Mutating a nanobody against a four-helix bundle protein

The target was a four-helix bundle protein from Bacillota, or possibly one domain of it: MSESLVIKDFRTLKVWQKANALEQEIGELVKGFPSHEQYRLTDQLIRASRSIGANIAEGNTQLFVKRELFHANSALGSAGECRNHLLTAYQNDYINREQYDAFDKKLIEIIKMLFGYIKVLKSNSDNESDAATNW

The starting nanobody, numbered sequentially along its chain, was: QVQLQESGGGLVQAGGSLRLSCAASGSPPFLFNMGWYRQAPGKEREFVAGIVGFGDTKYADSVKGRFTISRDNDTVYLQMNSLKPEDTAVYYCAADSNVRDSPDFDFDYWGQGTQVTVSS

A model of the two together, with the target as the first chain:
Amino acid sequence: MSESLVIKDFRTLKVWQKANALEQEIGELVKGFPSHEQYRLTDQLIRASRSIGANIAEGNTQLFVKRELFHANSALGSAGECRNHLLTAYQNDYINREQYDAFDKKLIEIIKMLFGYIKVLKSNSDNESDAATNW
Amino acid sequence: QVQLQESGGGLVQAGGSLRLSCAASGSPPFLFNMGWYRQAPGKEREFVAGIVGFGDTKYADSVKGRFTISRDNDTVYLQMNSLKPEDTAVYYCAADSNVRDSPDFDFDYWGQGTQVTVSS
């Protein structure tokens, strides 16, 4: 059967919902960072956190599974970058151990869900009999 | 195919505790949600607890504060404290691999169940 050409709603994706919730929580967390970090660590962490959901949404809009996989993998990279910046915040005493552990656990959850999402995408690609022409 | 196997059921006195475990095997797909249902004799199966991904938990009102669901990869646990005779039921582990959210848990995989009996 041919693939449907419909507008997908990335907001129904469980992994996007988790990424979006984390993005909002990071937005609140960074309000406690010192002002000299505003265009440094704060900016980097906000951008990395926003990129997780953005890449999921961009990928889910794609027509081809290979492109969706590429963007899902980019979201995975952004989640890893978030983990790095949160560790830096902890090492500089901008957040305490409880905050660091809580946010790192959420990022690990997102990473595991991204693994699961990618696995489903690969499974769907393997099961399709679409005869799309190579260009 | 996916097999869910419960363990940890048994007979316990009222006020006691039990910990149920459920492990997935058979090369399962990624399990996005996991949870527990129960069915007492002559009653319909009812939701007990669920975990979305690895963090967000939901509980039936009848068990809030007494039961705790937790998860480690493809293994889900139910810590049951302050047990009451009304908790007597067969407890079923459940899981799904749906990438998209839905209003209710829509579990694809079910265990065989484990008996929990709470004596007064």
């Amino acid at each position: 059967m041919s693939e449907s050409l419909v507008i997908k709603d990335f907001r129904t994706l469980k992994v996007w919902q988790k990424a979006n919730a984390l993005e909002q929580e990071i937005g609140e967390l960074v309000k406690g960072f010192p002002s000299h970090e505003q265009y440094r660590l704060t900016d980097q962490l906000i951008r990395a956190s926003r990129s997780i959901g953005a890449n999921i949404a961009e990928g889910n809009t794609q027509l081809f599974v290979k492109r969706e996989l590429f963007h899902a993998n980019s979201a995975l990279g952004s989640a890893g970058e978030c983990r790095n910046h949160l560790l830096t915040a902890y090492q500089n005493d901008y957040i305490n151990r409880e905050q660091y552990d809580a946010f790192d656990k959420k990022l690990i959850e997102i990473i595991k869900m991204l693994f699961g999402y990618i696995k489903v995408l690969k499974s769907n690609s393997d099961n399709e009999s679409d005869a799309a022409t190579n260009w | 195919q996916v097999q869910l196997q419960e363990s940890g059921g048994g007979l316990v006195q009222a006020g006691g505790s039990l910990r149920l475990s459920c492990a997935a095997s058979g090369s399962p797909p990624f399990l996005f949600n996991m949870g527990w249902y129960r069915q007492a004799p002559g009653k319909e199966r009812e939701f007990v607890a669920g975990i979305v991904g690895f963090g967000d938990t939901k509980y039936a009102d009848s068990v809030k504060g007494r039961f705790t669901i937790s998860r480690d990869n493809d293994t889900v646990y139910l810590q049951m404290n302050s047990l009451k005779p009304e908790d007597t039921a067969v407890y079923y582990c459940a899981a799904d691999s749906n990438v998209r959210d839905s209003p209710d848990f829509d579990f694809d995989y079910w265990g065989q169940g484990t008996q929990v009996t709470v004596s007064s």

All structures here were modeled, and every effect on binding is a prediction, not a measurement.

The first candidate combined F32H in CDR1, D56E in CDR2 and D101T in CDR3. The starting nanobody had no reliable pose, so the old residues had no known partners. One would have expected this variant to bind more weakly than the start. It also lacked a reliable pose, leaving the result unexplained, and the start remained the running best.

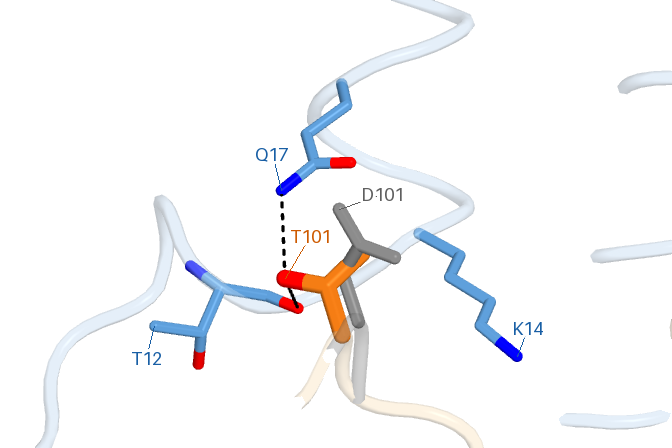
D101T near the target's Thr12, Lys14 and Gln17, with the old side chain gray, the new one orange and target residues blue. In every panel, a dashed line is a polar contact in that particular model; the text goes by what most predictions agree on, which may be fewer bonds.

Next came G55F, replacing a CDR2 glycine whose contacts were likewise unknown. The variant was a keeper, predicted to bind far better, and became the running best. The nanobody now had a defined pose, with Phe55 against the target's helical Lys105 and Glu109. Both have hydrocarbon stems beneath their charged tips, which probably gave the ring a surface to rest on.

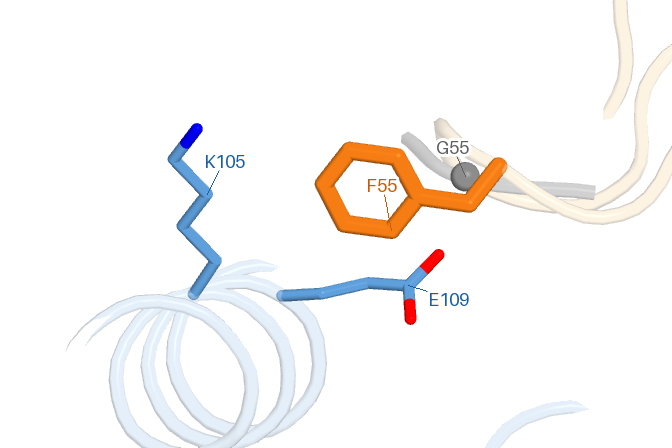
G55F with the target's Lys105 and Glu109.

F54I, D96E and V99I were tried together. In CDR2, Phe54 lay against the target's Glu109 and Lys112, its backbone hydrogen-bonded to Glu109. In CDR3, Asp96 formed a salt bridge with the target's Lys14, while Val99 touched Leu13, Tyr117 and Val120 and shared a backbone hydrogen bond with Lys14. The combination was predicted to be strongly unfavorable and was dropped. Glu96 and Ile99 kept these interactions, but Ile54 no longer reached Lys112. That loss or the longer acid at 96 may have mattered, though neither was tested alone.

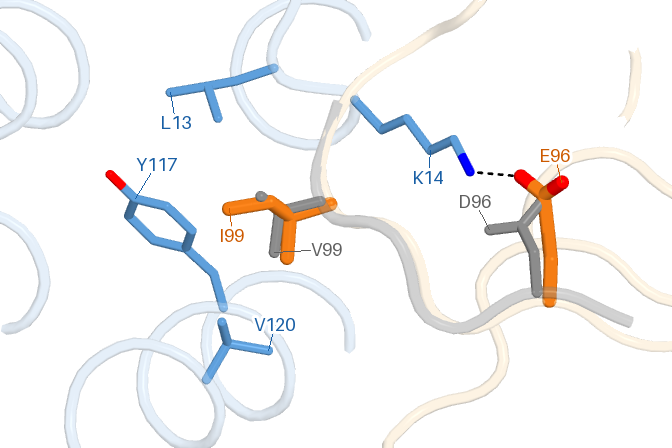
V99I and D96E with the target's Leu13, Lys14, Tyr117 and Val120.

The following candidate was F32V. Phe32 nestled among the target's Lys14, Met113, Gly116 and Tyr117. The predicted call was sharply reduced binding, so the running best stood. Val32 only grazed Lys14 and Met113. The binder's Asn33 and Val52 picked up contacts with Lys14, but the Asp96 salt bridge, Val99's contact with Val120 and Val52's backbone hydrogen bond to Lys18 all disappeared. Valine was probably too small to fill the site, letting the surrounding interface shift.

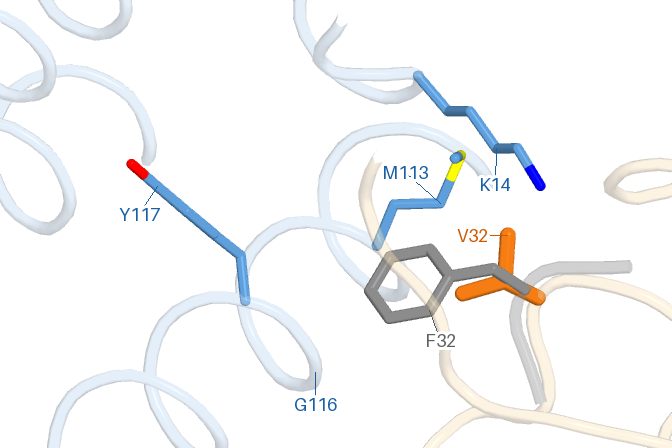
F32V with the target's Lys14, Met113, Gly116 and Tyr117.

D101Q changed an aspartate that touched the target's Thr12 and Lys14, hydrogen-bonded to Gln17 and paired backbone to backbone with Thr12. The variant gained predicted affinity and became the running best. Gln101 kept the backbone bond and the Lys14 contact but lost the other interactions, so the contacts did not explain the gain.

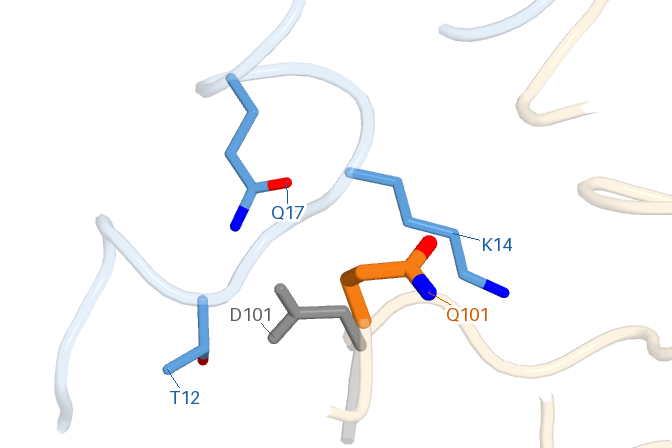
D101Q with the target's Thr12, Lys14 and Gln17.

Another candidate joined F55D, V99I and Q101D. Phe55 rested on the target's Lys105 and Glu109, Val99 on Leu13, Tyr117 and Val120, and Gln101 on Lys14. Its modeled affinity was far lower than that of the running best, and it was discarded. Asp55 formed salt bridges with Lys18 and Lys106 but sat close to the like-charged Glu109. Ile99 kept valine's partners, and Asp101 retained only the backbone bond to Thr12. Trading the ring for a repelled charge plausibly hurt, although this candidate also undid the preceding gain.

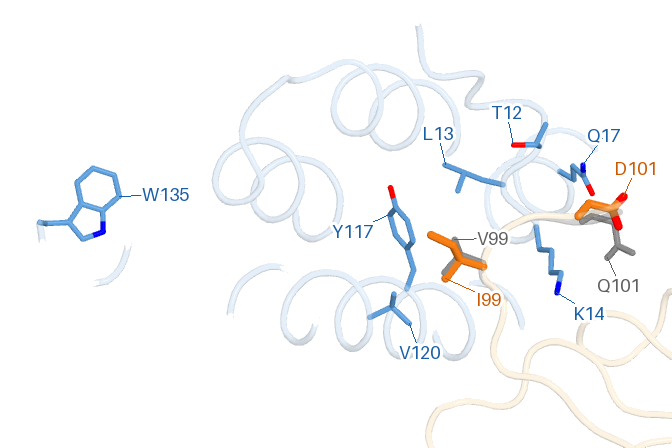
V99I and Q101D with target residues including Thr12, Leu13, Lys14, Tyr117 and Val120.

P28H, F30I and R100W followed. In CDR1, Pro28 brushed the target's Lys119, and Phe30 covered Lys112, Met113 and Gly116. In CDR3, Arg100 lay along the target's Thr12 and Leu13, hydrogen-bonding to Thr12 and the backbone of Asp9. One would have expected much weaker binding from this variant, which was set aside. No dependable pose emerged. Losing the ring at 30 or arginine's hydrogen bonds could have been responsible, but the mutations could not be separated.

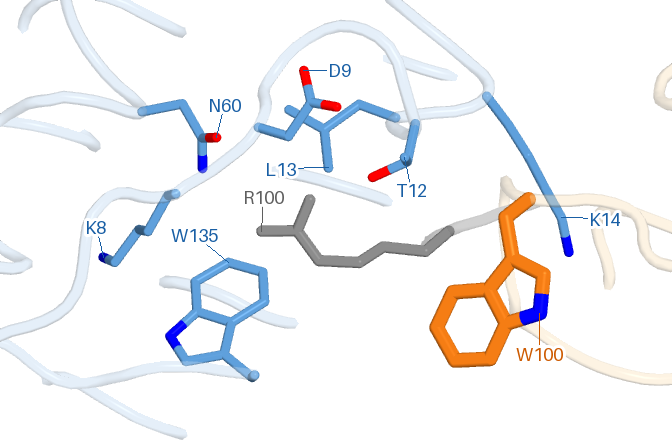
R100W laid onto the earlier design's pose, near target residues including Asp9, Thr12 and Leu13.

D96L replaced the aspartate that paired with the target's Lys14. This variant was one to drop, predicted to bind far worse. The model could no longer place the nanobody with confidence. Leucine is roughly similar in shape but has no charge, suggesting that Lys14 needed an acidic partner here.

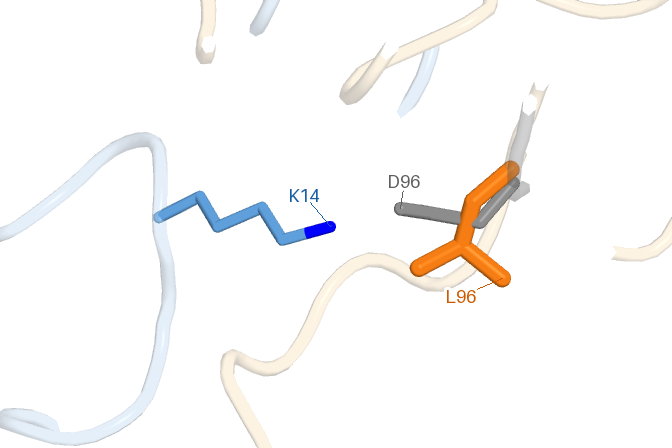
D96L with the target's Lys14.

P28E, F30W and F32I were all in CDR1. Pro28 skimmed the target's Lys119, while both phenylalanines touched Met113 and Gly116, with Phe30 also reaching Lys112 and Phe32 reaching Lys14. The set was computed to be very unfavorable and was not kept. Glu28 still only skimmed Lys119, Trp30 lost Gly116, and Ile32 held only Met113. Despite new contacts from the binder's Asn33, Val52 and Phe54, the Asp96 salt bridge broke, Val99 left Val120 and Gln101 left Lys14. The resemblance to F32V pointed toward position 32, without proving it.

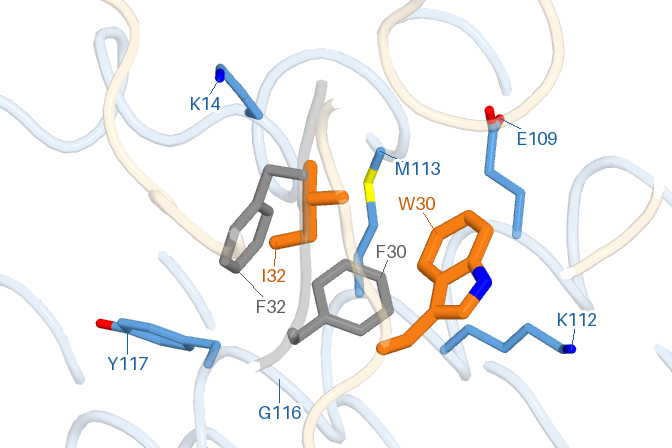
F30W and F32I with target residues including Lys14, Lys112, Met113 and Gly116.

Then came P28E, P29F and V99I. Both prolines made only glancing contact with the target's Lys119, and Val99 sat against Leu13, Tyr117 and Val120. Here the predicted call was enhanced binding, and all three mutations entered the running best. Glu28 hydrogen-bonded to Lys119 through its backbone, and Phe29 spread over Lys119, Val120 and Ser123. Ile99 kept the same partners, while Phe30 lost Lys112. Covering more of the helix was a likely benefit, but no single mutation could be credited.

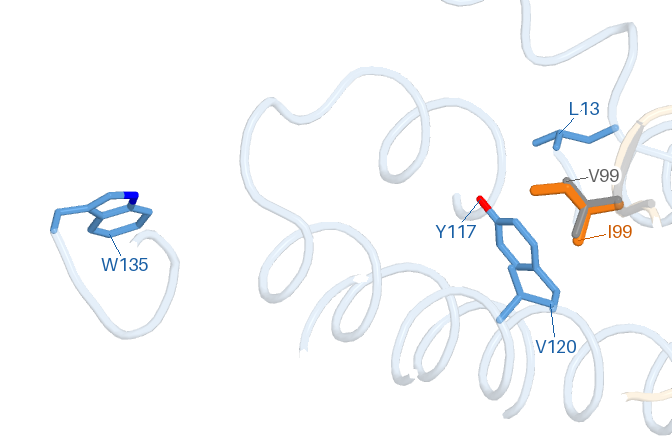
V99I with the target's Leu13, Tyr117, Val120 and Trp135.

G53I added a branched side chain to CDR2, where glycine just grazed the target's Lys18 and Glu109. The variant lost a great deal of predicted affinity and was rejected. It had no trustworthy pose. Isoleucine may have found no room, or the loop may have needed a backbone shape that glycine adopts more easily.

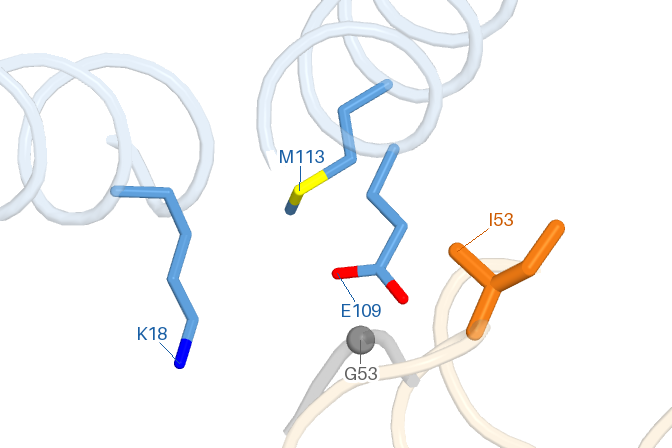
G53I with the target's Lys18, Glu109 and Met113.

D96G removed the side chain that bridged to the target's Lys14. Affinity appeared far lower in the prediction, and Asp96 stayed. Again the pose was unresolved. Since a bulky neutral residue and a minimal one had both fared badly, the missing charge was the simplest explanation.

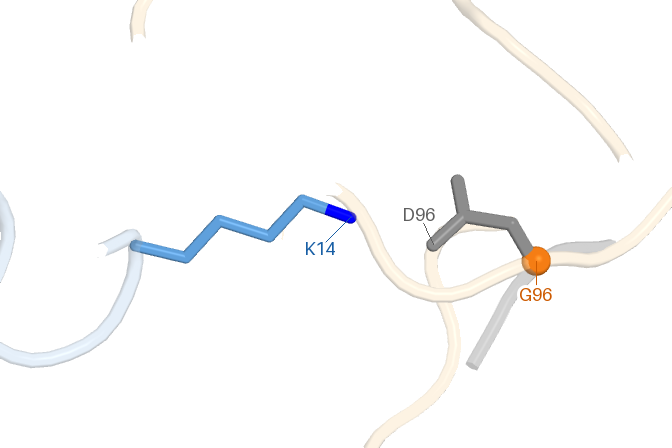
D96G laid onto the earlier design's pose, beside the target's Lys14.

F32Y added a hydroxyl to the ring lying on the target's Lys14, Met113 and Gly116. One would have expected weaker binding than with the running best, so phenylalanine was retained. Tyr32 kept Lys14 and Met113 and hydrogen-bonded to the backbone of Met113 and Tyr117, but lost Gly116. A glycine leaves a helix surface open to close approach, and the new bonds apparently did not repay a poorer fit there.

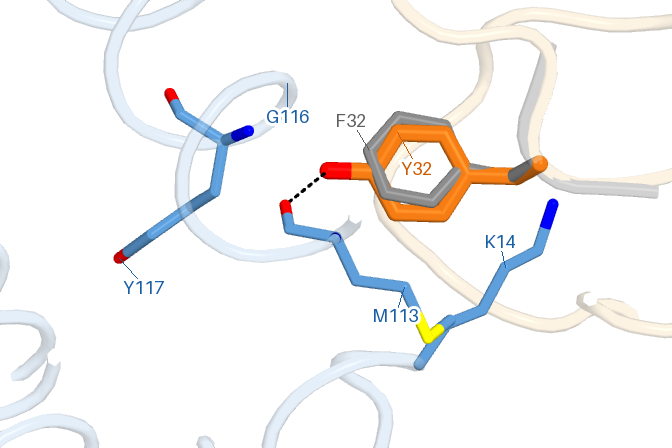
F32Y with the target's Lys14, Met113, Gly116 and Tyr117.

D56N altered the CDR2 aspartate that formed a salt bridge with the target's Lys18. This was another to drop, with far worse predicted binding. No reliable pose remained. Asparagine preserves aspartate's size, so the charge itself probably mattered.

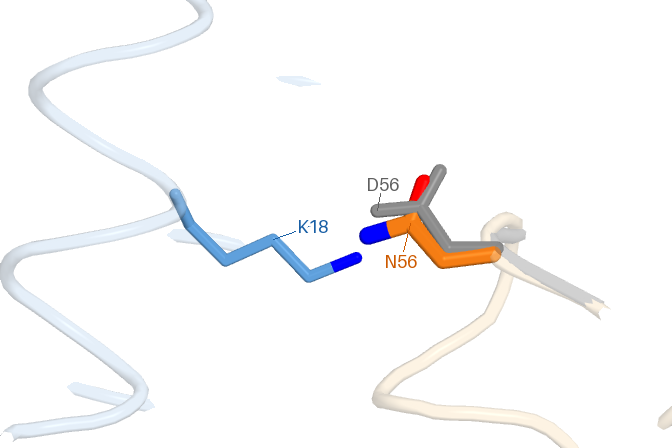
D56N laid onto the earlier design's pose, beside the target's Lys18.

I99E put an acid where isoleucine touched the target's Leu13, Tyr117 and Val120 and bonded through its backbone to Lys14. The mutation was predicted to be highly unfavorable and was not adopted. The pose became uncertain. This nonpolar patch had accommodated valine and isoleucine, and burying a charge in it was probably costly.

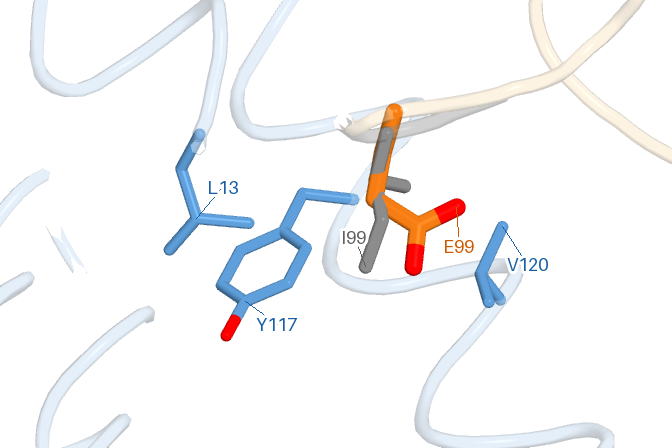
I99E with the target's Leu13, Tyr117 and Val120.

F55H changed the ring resting on the target's Lys105 and Glu109. The predicted call was reduced binding, and Phe55 stayed. His55 still touched Glu109 but not Lys105, suggesting that the smaller, more polar ring covered the site less well.

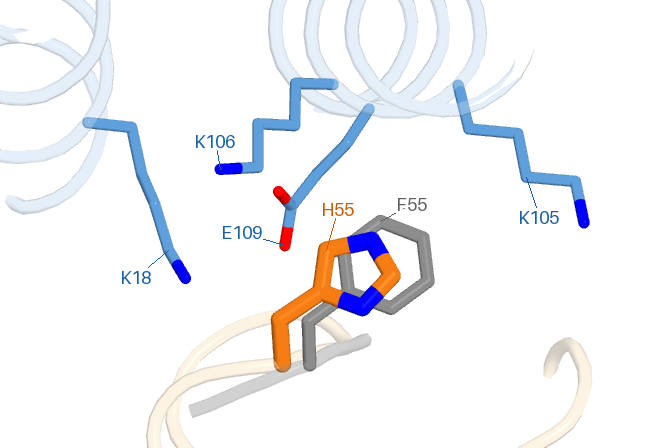
F55H with the target's Lys18, Lys105, Lys106 and Glu109.

The best design overall carried P28E, P29F, G55F, V99I and D101Q. It had a confidently modeled interface and was predicted to bind far better than the start.

Its sequence was: QVQLQESGGGLVQAGGSLRLSCAASGSEFFLFNMGWYRQAPGKEREFVAGIVGFFDTKYADSVKGRFTISRDNDTVYLQMNSLKPEDTAVYYCAADSNIRQSPDFDFDYWGQGTQVTVSS

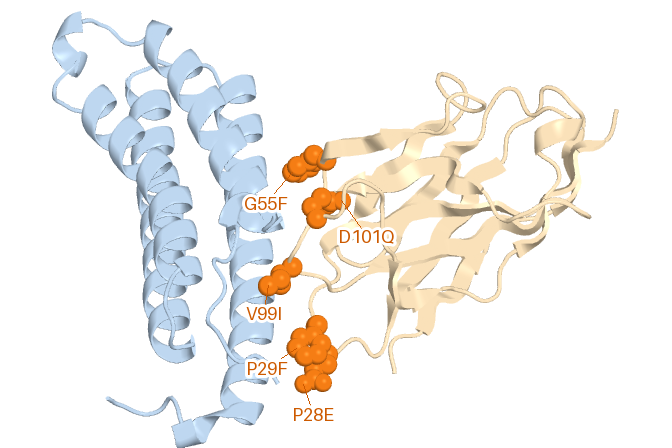
The final complex, with the target pale blue, the binder pale orange and side chains that differ from the start as orange spheres.

Against this target, the predictions favor nonpolar coverage of the helix from Lys105 to Ser123, together with acids facing Lys14 and Lys18. The clearest preferences in the binder are Phe55 on the target's Lys105 and Glu109, Phe32 on Lys14, Met113 and Gly116, Asp96 paired with Lys14, and Asp56 paired with Lys18. They also favor glycine at 53, glutamine over aspartate at 101, and valine or isoleucine at 99, facing the target's Leu13, Tyr117 and Val120. The binder's Glu28, Phe29, Phe30, Phe54 and Arg100 add contacts, though none was tested alone.

The predictions argue against neutralizing either aspartate, adding bulk at 53, placing an acid at 99, or making the rings at 32 and 55 smaller or more polar. New hydrogen bonds or salt bridges did not rescue candidates that gave up close nonpolar contact at those rings.